# Variants of a minibinder against phosphoglycerate mutase

The target is phosphoglycerate mutase from Pancrustacea: MAPYKIVMVRHGESEWNEKNLFCGWYDANLSEKGKQEAVSAGKALKDAGYKFDIAYTSVLTRAQNTLQSILKEIGQTDLPVVKTWRLNERHYGGLTGLNKAETAAKYGDEQVAIWRRSFDVPPPAMEPDHPYYENIVKDPRYKDGPAPDQFPKYESLKLTIERTLPFWNDTIVPEIKAGKQILIAAHGNSLRGIVKHLDQMSDEQIMKLNLPTGIPFVYILDENLKPTANGSLQFLGDPETVKKAMEAVANQGKAK

The starting minibinder is: RAKLIRGKDLARFMLEKYDLTDNQREHFEDVASSKAGNSRLMITVFDIIQNGDADLFEDYLKSL

Predicted complex (target, then binder):
Amino acid sequence: MAPYKIVMVRHGESEWNEKNLFCGWYDANLSEKGKQEAVSAGKALKDAGYKFDIAYTSVLTRAQNTLQSILKEIGQTDLPVVKTWRLNERHYGGLTGLNKAETAAKYGDEQVAIWRRSFDVPPPAMEPDHPYYENIVKDPRYKDGPAPDQFPKYESLKLTIERTLPFWNDTIVPEIKAGKQILIAAHGNSLRGIVKHLDQMSDEQIMKLNLPTGIPFVYILDENLKPTANGSLQFLGDPETVKKAMEAVANQGKAK
Amino acid sequence: RAKLIRGKDLARFMLEKYDLTDNQREHFEDVASSKAGNSRLMITVFDIIQNGDADLFEDYLKSL
């Protein structure tokens, strides 16, 4: 059964990504660019011959719609899909809906820098008077969890990873070992949690990683679910397009 | 057409085709040998491909 091949993709650009707003558990839609990224991800997977037995995604629309566009392109619209809050984006708490300027005005530039570079410093809690509090906490998609006393009001990256990894370990890994071909469509921070786990990255290493929207990436894992020698974080793309783009930059006199 | 693009292969391309400072060369040698992470390289290269803009890539090089 080993080696195992696991495909992951961060959802396409959202409207709130486009506007530089902290999004988190707010259910922002894909932008027009994000919709095209989702279609392109599906075409790349089709061209490379990928087929899946099961897919996993968050309860947030932008990830689900990215997944559905992918499944349409590869001809698997009937694929079993498991949706879980454990794959949701990091909860940005009281920062939800603010842009960088609004955040800096409210909390100061020094505090914003701390939040952006810190693995374990959470944003301020989302209070009941927050404009998006009711939209999030009363969403019926959370009827099966998290429990009300465990419903997050904020998350650091550390806290996001802590609620994501049980789903990987207890639900996804058994299906991988059963020989299932797996697709995960989720978010920047929840996927970084899985990547950190697979590559045994330090906190400092994972803080430097940013996953692009809408580009599938692959892990090839041995029988112990550890990456093979060339099995980590491989993006799916057209090598000739990559080569031409890099040659164009080099020819501008910035390299040999 | 779509294939797995590995950061180590892009780093080898950088070492072959780019006029690198000593620090940049050391960095890409580490990426090519899998001693350093390749995420910034991959992200900035795909930004060039998607947006036709090398500014993020140039900022990345300057940070090294």

All structures and binding effects described here are computed predictions, not measurements.

1. Where R6M is made, the binder's predicted affinity climbs sharply. In the binder's N-terminal loop, arginine only grazes target Q234, whereas methionine rests against both N230 and Q234. A flexible, uncharged chain seems to fit this surface better. Binder L10 also gains contact with target M246, and the candidate becomes the current lead.

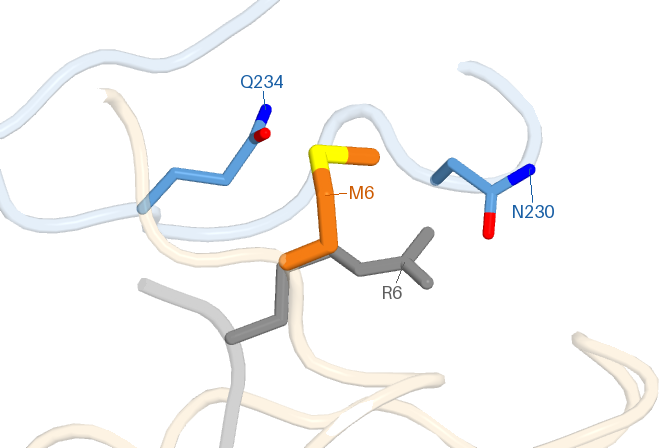
R6M beside target N230 and Q234, with the old side chain gray, the new one orange and target residues blue. Here and below, any dashes link polar atoms that lie close in one sampled model; the discussion ignores those that don't recur across predictions.

2. The computed effect of F46Y on binding is strongly detrimental. F46, in binder helix 3, nestles among target I215, F235, G237 and V242. Tyrosine retains the first two and hydrogen-bonds to the backbone of target L236, which probably fails to repay the cost of fitting a hydroxyl into a nonpolar site.

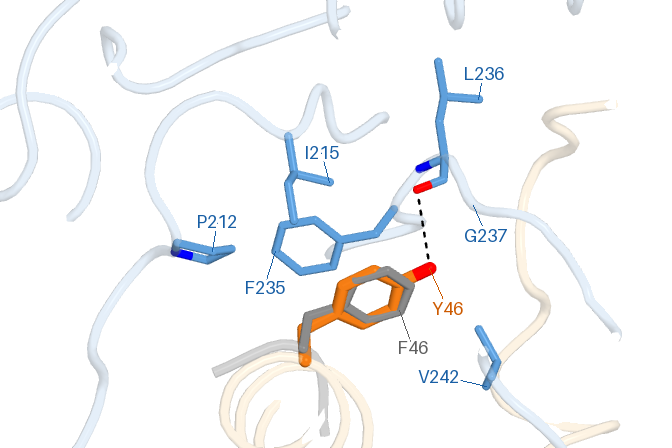
F46Y among target I215, F235, L236, G237 and V242.

3. Modelled affinity following N51D turns out much lower. The helix 3 asparagine only brushes target N210, and aspartate keeps no lasting contact. The binder shifts, and its D47 loses a hydrogen bond to target N210. A second negative charge one turn from D47 may disturb that pairing.

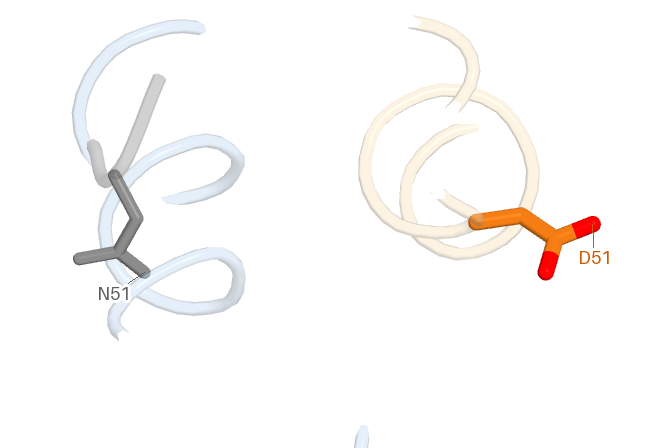
N51D, with the earlier binder superimposed on the new pose.

4. Under A54N, expected affinity for the target goes down steeply. This loop alanine lies just within reach of target Q252, while asparagine finds no stable partner. The binder moves, and its F13 trades target M246 and E247 for P239 and K243. The local contacts do not explain so large an effect.

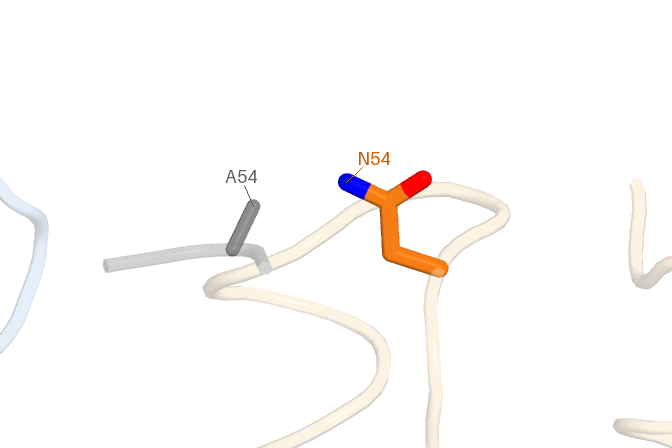
A54N, with the earlier binder overlaid on the new pose.

5. Where F46R is made, predicted affinity falls far below that of the current lead. Arginine gives up all of the phenylalanine's packing and meets target P212 instead as the binder repositions. Together with the tyrosine result, this suggests that the site wants a wholly nonpolar side chain.

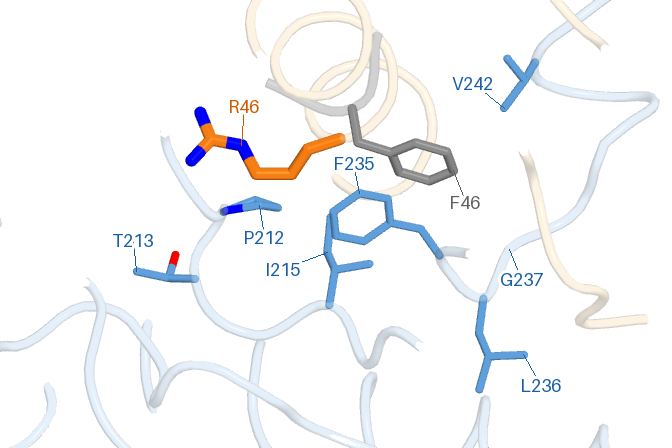
F46R with target P212, I215, F235, G237 and V242.

6. The effect of K17W on modelled binding is severely detrimental. The helix 1 lysine skims target A250 and K254, and tryptophan merely skims K243. The binder settles differently, separating its K3 from target P239 and its I5 from target G237. The bulky ring apparently disturbs the fit while adding little packing of its own.

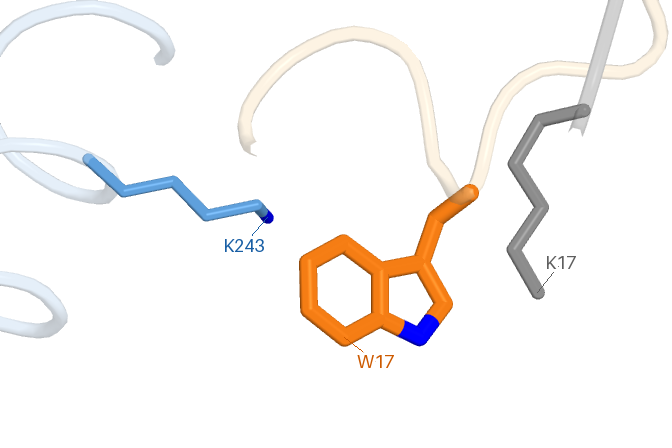
K17W near target K243, with the earlier binder superimposed on the new pose.

7. Computed affinity following N51L turns out far lower. Leucine loses the asparagine's faint contact with target N210, and the binder shifts, drawing its F13 away from target M246 and E247. Since aspartate also fares badly, charge cannot be the whole explanation; the neutral amide itself may help hold the arrangement.

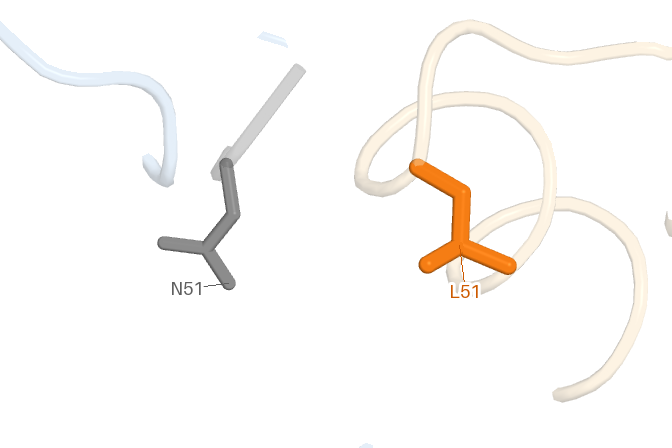
N51L, with the earlier binder aligned to the new pose.

8. Under I48A, predicted affinity holds about steady. Both side chains make only marginal contact from helix 3 to target V249, so the extra bulk of isoleucine probably contributes little. The change is not carried forward.

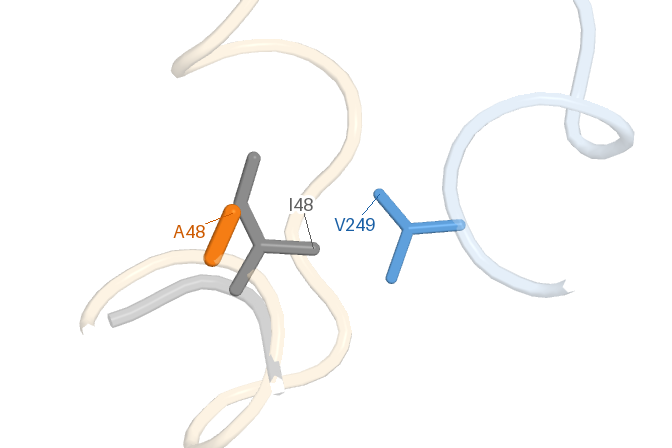
I48A beside target V249.

9. Where I5Q is made, expected affinity plunges. Binder I5 pairs its backbone with that of target F235 and lies against G237, P239 and V242. With glutamine the binder cannot be placed reliably, so its contacts are unknown. The polar amide plausibly deprives the N-terminal loop of a hydrophobic anchor.

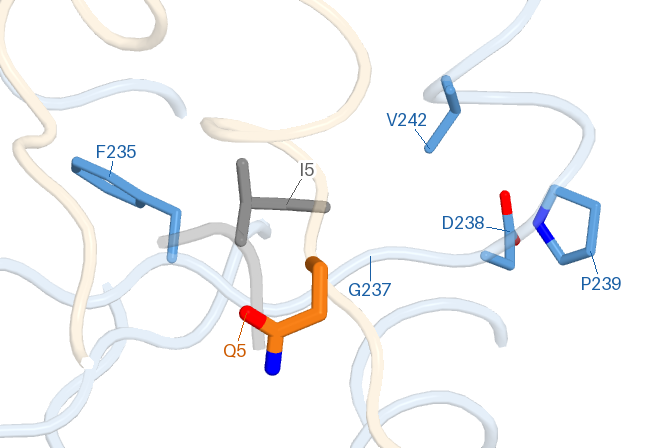
I5Q with target F235, G237, P239 and V242.

10. The predicted effect of Q50L on binding is detrimental. From helix 3, glutamine touches target P212 and hydrogen-bonds to both the backbone and side chain of T213. Leucine keeps P212 and adds I215 but cannot form those bonds, which appear to be worth more than the added nonpolar contact.

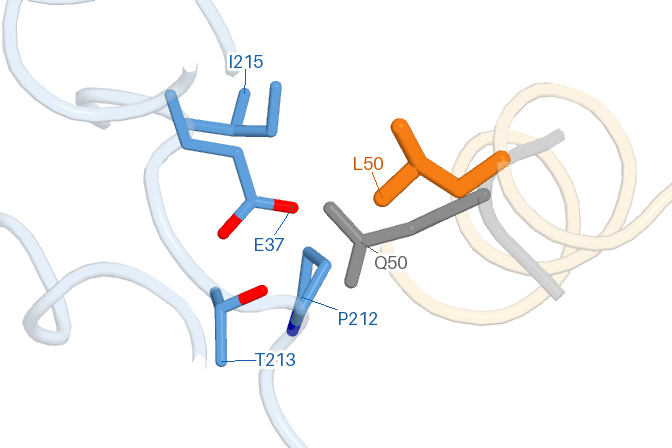
Q50L with target P212, T213 and I215.

11. Modelled affinity following I43W turns out much lower. The helix 3 isoleucine fits against target L209, L211, L233 and F235. Tryptophan retains these and also reaches V195 and F217, but binder S39 loses its hydrogen bond to the backbone of target L233. The ring may be too large to seat without straining its surroundings.

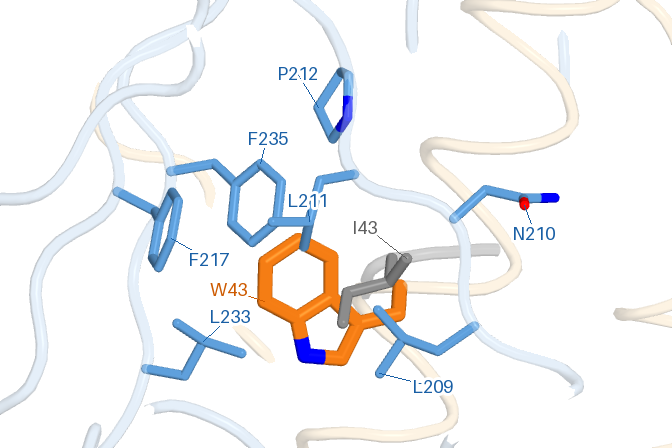
I43W among target L209, L211, F217, L233 and F235.

12. Under S34G, computed affinity for the target goes up. The loop serine contacts target A229 and hydrogen-bonds to N210, while glycine scarcely meets either. Elsewhere, binder Y18 gains hydrogen bonds to the backbone of target M246 and A250, and the backbone of binder N38 bonds to target S232. Glycine's flexibility may let the neighboring helix settle, though the Y18 bonds also appear in poorer candidates and cannot alone explain the gain. This candidate becomes the current lead.

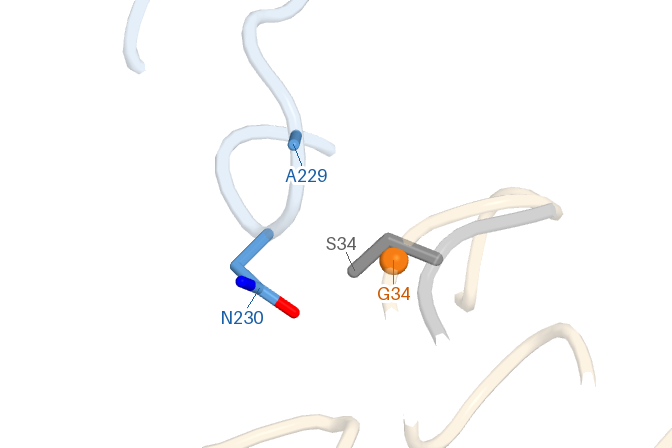
S34G beside target A229 and N230.

13. Where L4I is made, predicted affinity is essentially preserved. Either residue in this loop lies against target V218, Q234 and L236, suggesting a patch that tolerates different branching in an aliphatic side chain. The current lead keeps leucine.

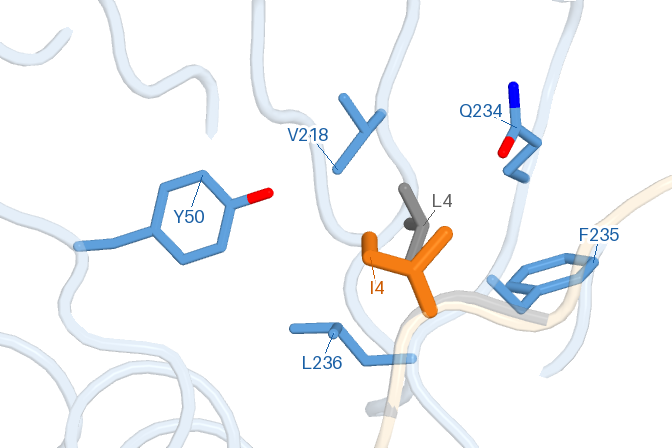
L4I with target V218, Q234 and L236.

14. The effect of I5N on computed binding is strongly detrimental. Asparagine loses both the backbone pairing with target F235 and the packing against G237, P239 and V242. The binder shifts, bringing its M6 onto target G237 and V242. As with glutamine, the likely cause is a polar group at a site that favors hydrocarbon.

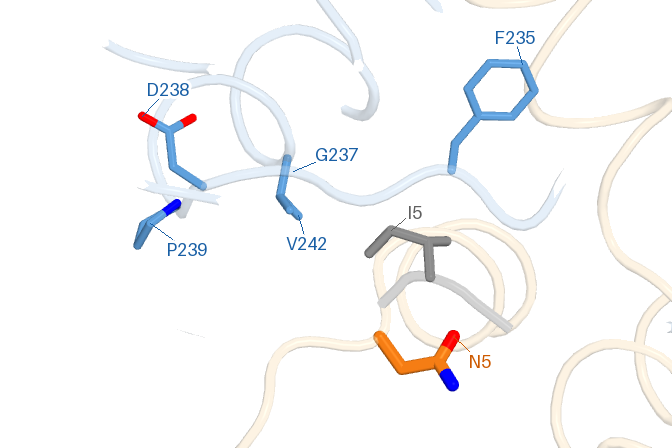
I5N with target F235, G237, P239 and V242.

15. Expected affinity following L56N turns out far lower. The helix 4 leucine leans on target K208, presumably along the lysine's hydrocarbon stem, while asparagine makes no persistent contact. Binder Y18 also parts from target V249. Asparagine's poor helix propensity may compound the lost packing.

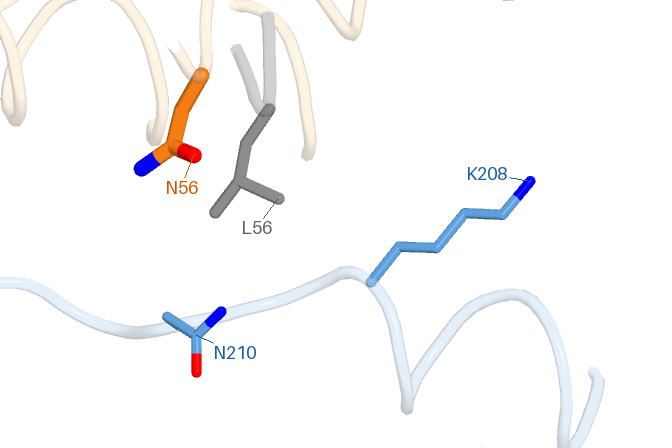
L56N near target K208 and N210.

The best design overall is R6M+S34G, predicted to bind far better than the start: RAKLIMGKDLARFMLEKYDLTDNQREHFEDVASGKAGNSRLMITVFDIIQNGDADLFEDYLKSL

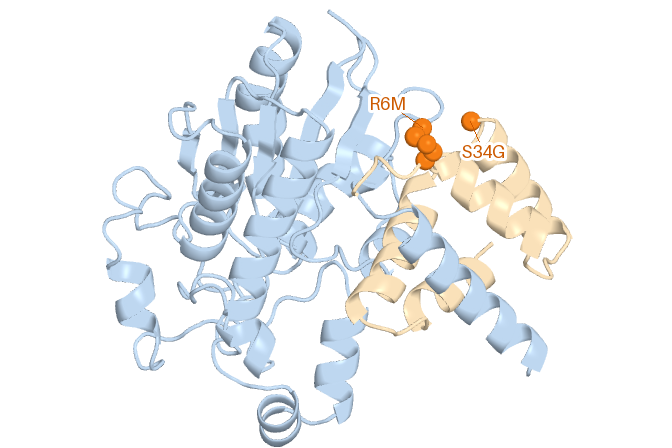
The final complex, with the target pale blue, the binder pale orange and the changed positions as orange spheres.

The predictions favor a binder that covers the target's nonpolar surface with closely fitted hydrophobic side chains. Binder I5 and F46 meet the region around target F235 and V242, I43 fills the patch beside target L209 and L211, and L56 rests on target K208. Binder L10, F13, M14 and V45 gather around target M246, although these positions are untested. In the binder's loops, position 4 accepts leucine or isoleucine, position 6 prefers methionine to arginine, and position 34 prefers glycine to serine.

Polar residues are favored at particular sites: binder Q50 bonding to target T213, and binder N51 beside the bond from its neighbor D47 to target N210. The predictions argue against polar replacements at binder positions 5, 46 and 56, tryptophan at 17 or 43, leucine at 50, and aspartate or leucine at 51. Sparse contact is no assurance that a position is free to vary: binder position 48 tolerates alanine, but 17, 51 and 54 touch the target just as lightly, and every change tried there sharply lowers predicted affinity.